Substitutions in a minibinder against an eL8-family protein

The starting design is a 64-residue minibinder that lays helices 1 and 3 against its target, a ribosomal protein eL8/eL30/eS12/Gadd45 domain-containing protein from Gemmatimonadota. All structures and binding outcomes here are computer predictions, not measurements.

Target sequence: MSRLLPTRPRTGTNRRRRKVSHDRLLGLLGLGERGGRVVIGVDGTRAVLQRDDCAVVVMAEDASPRSVAKVRALAAGKGVTVINGPSADRLGARLGRPPVMVVAVRDRALAAGLLAAHDHRDGT

Starting binder: NRLYDEFFDLAEDLLDARSPRERARAEREVRRFLRRVRRSGLEEEAYEFERFYLVILAYLRRNQ

Predicted structure:
Amino acid sequence: MSRLLPTRPRTGTNRRRRKVSHDRLLGLLGLGERGGRVVIGVDGTRAVLQRDDCAVVVMAEDASPRSVAKVRALAAGKGVTVINGPSADRLGARLGRPPVMVVAVRDRALAAGLLAAHDHRDGT
Amino acid sequence: NRLYDEFFDLAEDLLDARSPRERARAEREVRRFLRRVRRSGLEEEAYEFERFYLVILAYLRRNQ
């Protein structure tokens, strides 16, 4: 059973699957933004994490490691999952903003939806 | 926005249901809400809310 399912050598279309998968994630983020359930940007995300008001973090795939290092460390220390999202340009466009490196999600139900959309895209 | 607040409250109730009876009740409340939104002519909002509702249901099935 398990030997037949978790085979990595057959993932030849990884980039296209990520792009399609990210559309669902972006839709959920848009809904969250319209509902006031997300916080955009590094400083806001750190603040939400510090006060334990963050259910999940979505981080741009091309985020500069230096610009987001403190967010990654704080999320790890708080046990908050960091979802690898699409490019900063795509996050920004979806949210009506310039390029966005990181988004904090404050709503537990929205976080559950984002995690479900993310896990589905990762090939299981 | 009161519409979005109501939806996210209902979605959280669904996530927090602790028994099949509570879940069925939470699902009924979401469906009742969606009917109200549609009757109000807010079809784009209803579509968006329903898609999220279905994602939450899929999440719950996988994690139970």

Binder residues Tyr4, Phe8, Phe49 and Phe52 gather around target Leu31, while Leu15, Val55, Ile56 and Tyr59 line the target helix bearing Ala112, Gly113 and Ala116. Acidic binder side chains pair with target Arg34, Arg37 and Arg108. This design is the first lead, and each mutant is made from the current lead and compared with it.

1. Problem: What does Tyr59Leu in binder helix 3 do? Solution: It is strongly disfavored by the calculation. Tyr59 rests on target Ala112 and Ala116, whereas the mutant cannot be placed reliably. Leucine may be too small to cover these alanines as the ring does.

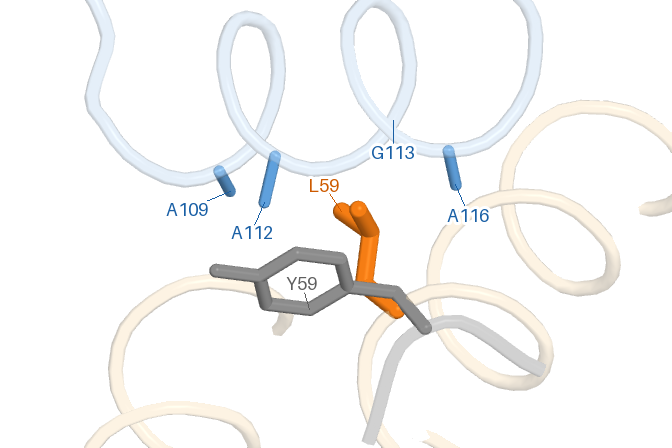
Tyr59Leu overlaid on the earlier pose near Ala112 and Ala116, with the old side chain gray, the new one orange and target residues blue. The close-ups each come from a single predicted structure, whose polar contacts are dashed; some don't hold up in repeat predictions, and the text doesn't count them.

2. Problem: How does Glu45Asp in binder helix 3 fare? Solution: Predicted binding is essentially unchanged, and the lead stays. Neither acid keeps a contact with the target. A hydrogen bond appears between binder Tyr4 and target Arg34, without evident benefit.

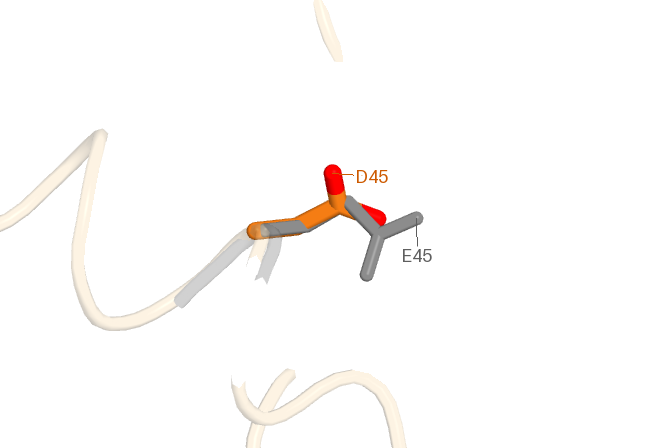
Glu45Asp, with no target residue near enough to draw.

3. Problem: What follows from the charge reversal Glu12Arg in binder helix 1? Solution: It is predicted to stabilize the complex and is carried forward. Glu12 pairs with target Arg108 but lies near target Asp107. Arginine pairs with Asp107 instead, though it approaches target Arg37. Relief of the repulsion between acids is a plausible cause.

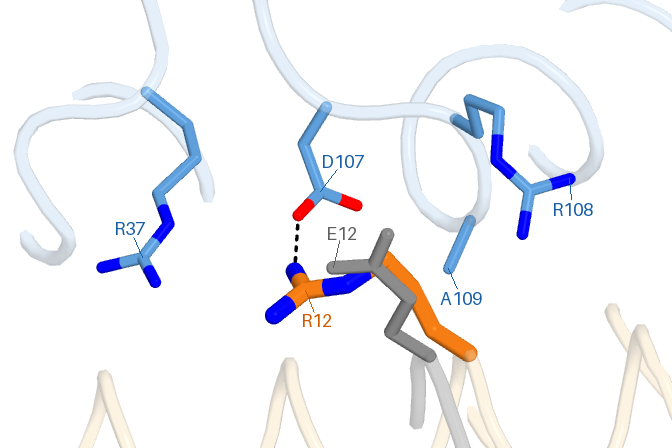
Glu12Arg with target Arg37, Asp107 and Arg108.

4. Problem: Does Asp16Glu in binder helix 1 matter? Solution: The calculation disfavors it, so Asp16 stays. Both acids form a salt bridge with target Arg108, which leaves the difference unexplained by contacts.

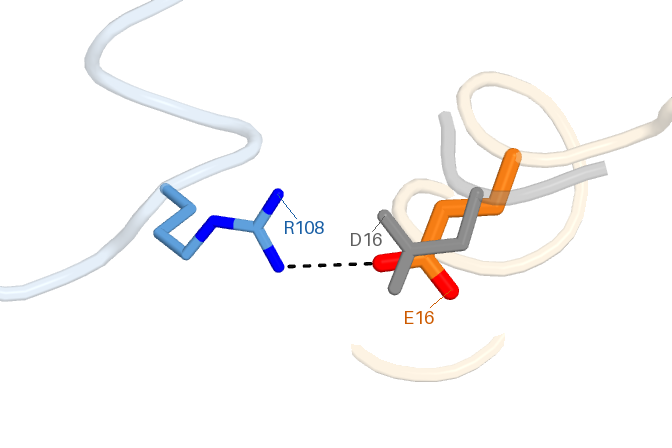
Asp16Glu beside target Arg108.

5. Problem: What is the effect of Phe8Met in binder helix 1? Solution: It is predicted to destabilize the complex greatly and is dropped. Phe8 lies against target Leu31, Arg37 and Asp107, and no dependable arrangement emerges for the mutant. The flat, rigid ring probably gives support that a flexible chain cannot.

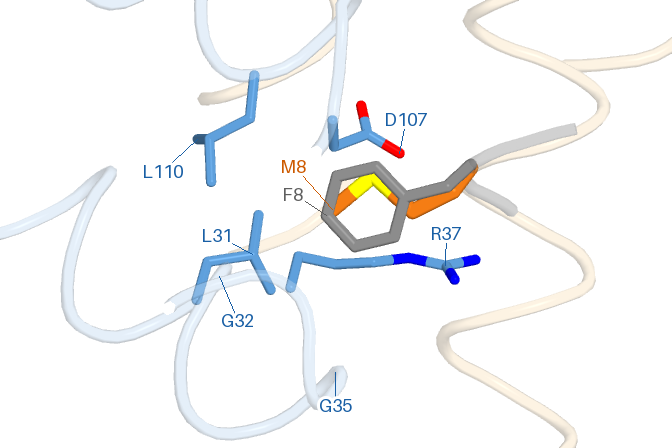
Phe8Met among target Leu31, Arg37, Asp107 and Leu110.

6. Problem: How does Phe52Leu in binder helix 3 compare? Solution: This mutant is favored by the calculation and becomes the current lead. Leucine keeps the contacts with target Leu28, Leu31 and Leu110, giving up only Ala109. An aliphatic side chain may fit among these leucines more comfortably than a ring.

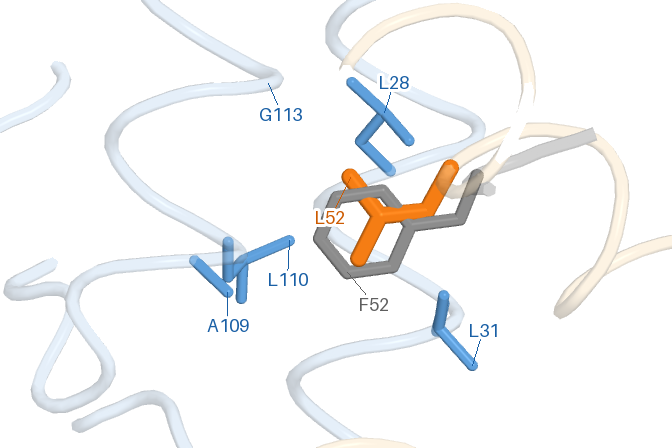
Phe52Leu with target Leu28, Leu31, Ala109 and Leu110.

7. Problem: What does Arg51Phe in binder helix 3 do? Solution: The calculation is indifferent, and Arg51 stays. Arginine only grazes target Gly27, while phenylalanine lies against target Arg24 and Leu28. The added packing brings no net predicted gain.

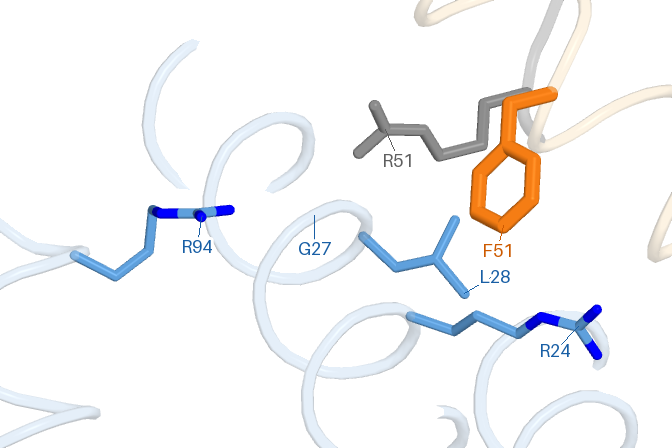
Arg51Phe near target Arg24, Gly27 and Leu28.

8. Problem: What happens with Leu15Phe in binder helix 1? Solution: It is heavily disfavored by the calculation and is set aside. Leu15 touches target Ala112, and phenylalanine reaches target Arg108 as well. Binder Phe8 and Arg12 also gain packing, so lost contacts are not the explanation. The ring may simply be too bulky here.

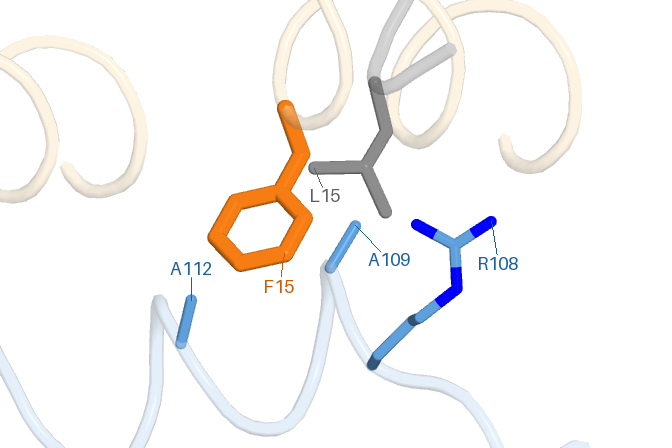
Leu15Phe against target Arg108, Ala109 and Ala112.

9. Problem: How does Leu52Pro in binder helix 3 fare? Solution: A large destabilization of the complex is predicted, so Leu52 remains. Proline still meets target Leu28 and Leu31 but loses Leu110. Lacking a backbone amide hydrogen, it probably distorts the helix, and new packing by binder Phe7, Phe8 and Glu48 does not compensate.

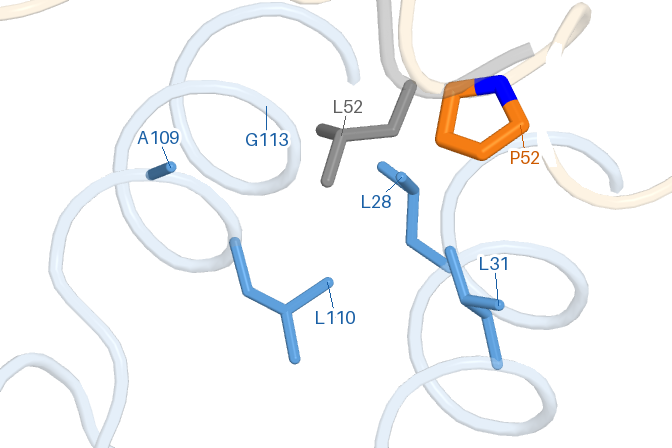
Leu52Pro with target Leu28, Leu31 and Leu110.

10. Problem: What follows from Tyr4Lys in binder helix 1? Solution: The calculation strongly disfavors it, and Tyr4 is kept. Tyrosine covers target Leu31, Arg34 and Gly35, whereas lysine retains only Leu31, adding a hydrogen bond to its backbone. Binder Glu48 loses its salt bridge to Arg34, and binder Leu52 loses target Leu110. Removing the ring and putting a positive charge near Arg34 may both contribute.

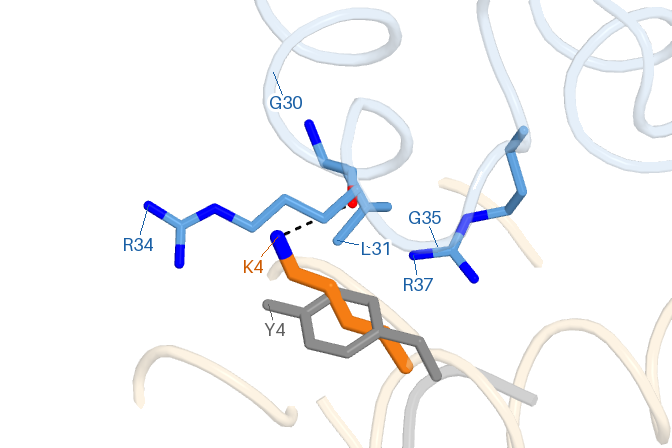
Tyr4Lys beside target Leu31, Arg34 and Gly35.

11. Problem: What is the effect of Leu52Met in binder helix 3? Solution: Predicted stability is about the same, and the lead stands. Methionine touches the same three target leucines, plus Ala109, just as phenylalanine does. This suggests that side-chain shape, more than the Ala109 contact, accounts for phenylalanine's poorer showing.

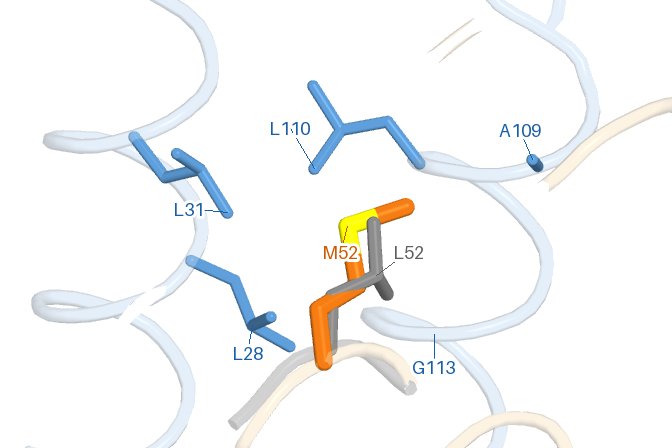
Leu52Met among target Leu28, Leu31, Ala109 and Leu110.

12. Problem: Does Glu48Asp in binder helix 3 matter? Solution: It is neutral in the calculation and is not adopted. The shorter acid loses the salt bridge with target Arg34 and merely brushes target Leu31, so that bridge appears dispensable.

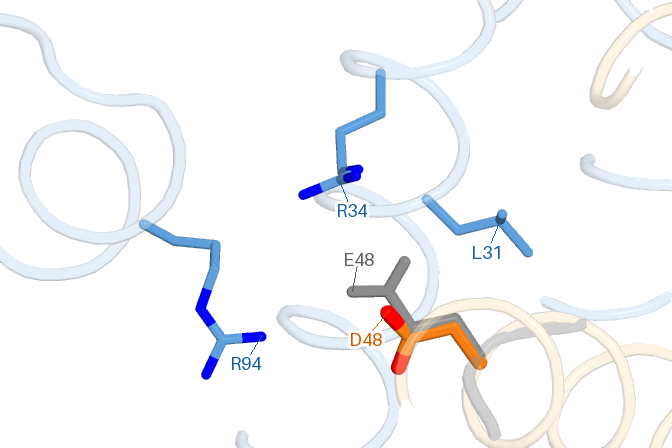
Glu48Asp near target Leu31 and Arg34.

13. Problem: What happens with Val55Met in binder helix 3? Solution: The substitution is predicted to stabilize the complex and joins the current lead. Valine contacts target Gly113 and Ala116, and methionine extends to Ala117 too. Binder Tyr59 meanwhile shifts from target Ala116 to Leu115. The longer chain plausibly fills space left open by these small target residues.

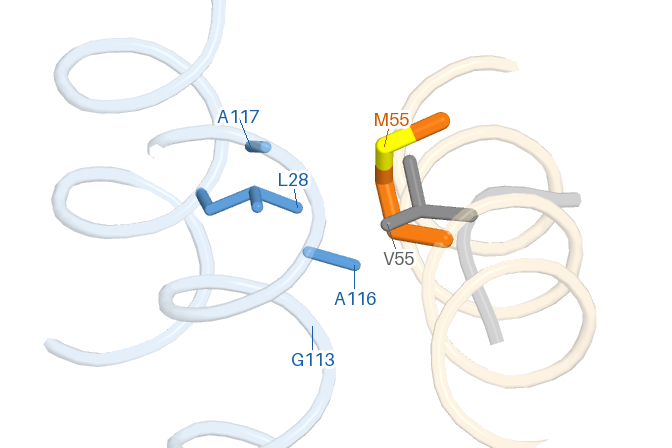
Val55Met with target Gly113, Ala116 and Ala117.

14. Problem: How does Ile56Trp in binder helix 3 compare? Solution: It is sharply disfavored by the calculation, so Ile56 stays. Isoleucine sits on target Ala109, and tryptophan adds Ala112. Among other shifts, binder Leu52 loses target Leu110 and binder Met55 loses target Gly113. The large indole may wedge its neighbors away from the surface.

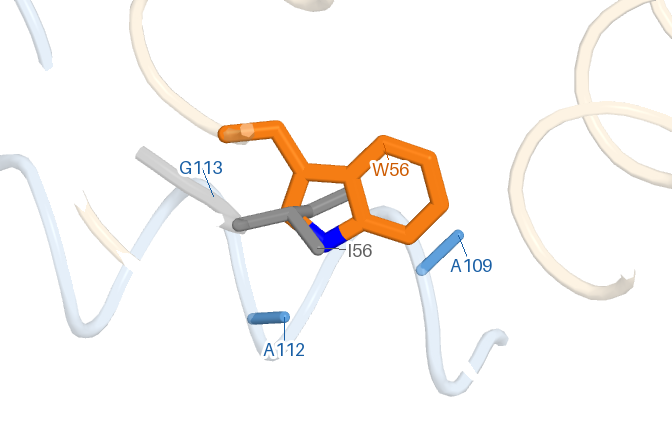
Ile56Trp against target Ala109, Ala112 and Gly113.

15. Problem: What does Arg12Gln in binder helix 1 do? Solution: Predicted binding hardly moves, and Arg12 is retained. Glutamine gives up the salt bridge to target Asp107 but escapes the like charges of target Arg37 and Arg108, only skimming Arg108 and Ala109. Binder Leu15 also loses target Ala112. These effects may roughly cancel.

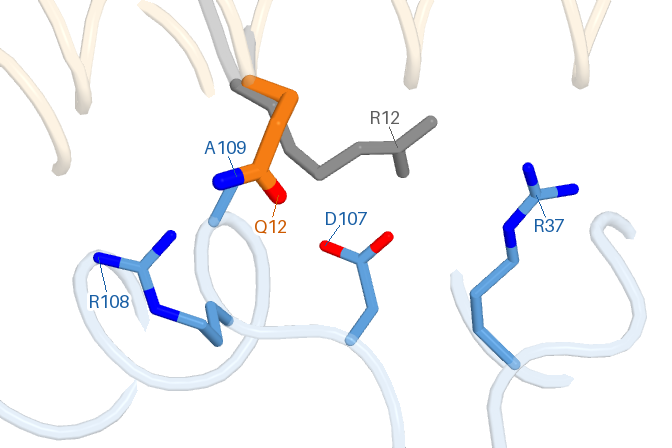
Arg12Gln with target Arg37, Asp107, Arg108 and Ala109.

16. Problem: How does Arg12Leu in binder helix 1 fare? Solution: The calculation neither favors nor disfavors it, leaving the lead unchanged. Leucine trades arginine's charge interactions for packing against target Arg108 and Ala109, and binder Leu15 again loses target Ala112. Since arginine, glutamine and leucine fare alike, the earlier gain here probably comes from removing glutamate.

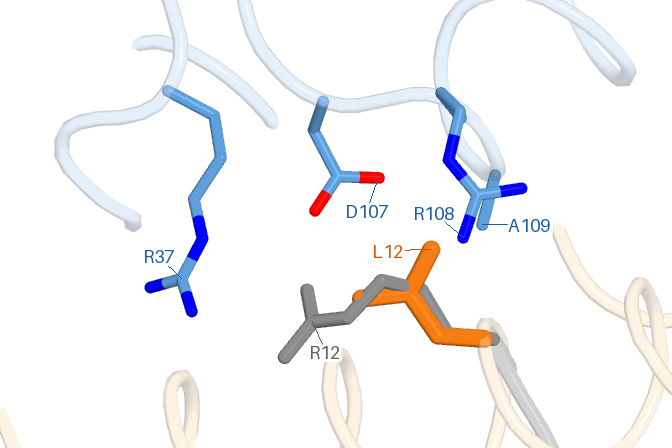
Arg12Leu with target Arg37, Asp107, Arg108 and Ala109.

The best design overall is Glu12Arg/Phe52Leu/Val55Met, which the calculation strongly favors over the start and models with a confident interface.

Final binder: NRLYDEFFDLARDLLDARSPRERARAEREVRRFLRRVRRSGLEEEAYEFERLYLMILAYLRRNQ

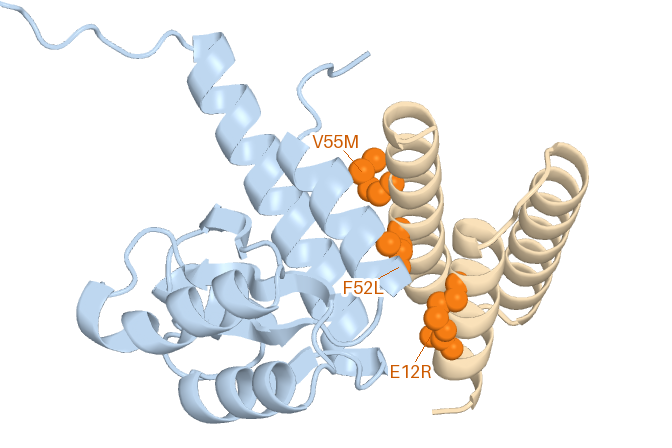
The final complex, with the target pale blue, the binder pale orange and the substituted side chains as orange spheres.

The predictions favor a binder that covers two neighboring nonpolar patches on this target. Around target Leu31, they favor aromatic rings at binder positions 4 and 8, with leucine or methionine at 52. Along the target helix from Ala109 to Ala117, they favor binder Met55 and Tyr59, supported by the moderately sized Leu15 and Ile56.

Among the charged contacts, the predictions prefer aspartate to glutamate at binder position 16, facing target Arg108, and accept arginine, glutamine or leucine at 12. Binder positions 45, 48 and 51 each tolerate the one substitution tried. The binder changes to avoid, by these predictions, are glutamate at 12, proline or a return to phenylalanine at 52, bulky rings at 15 or 56, and loss of the rings at 4, 8 or 59.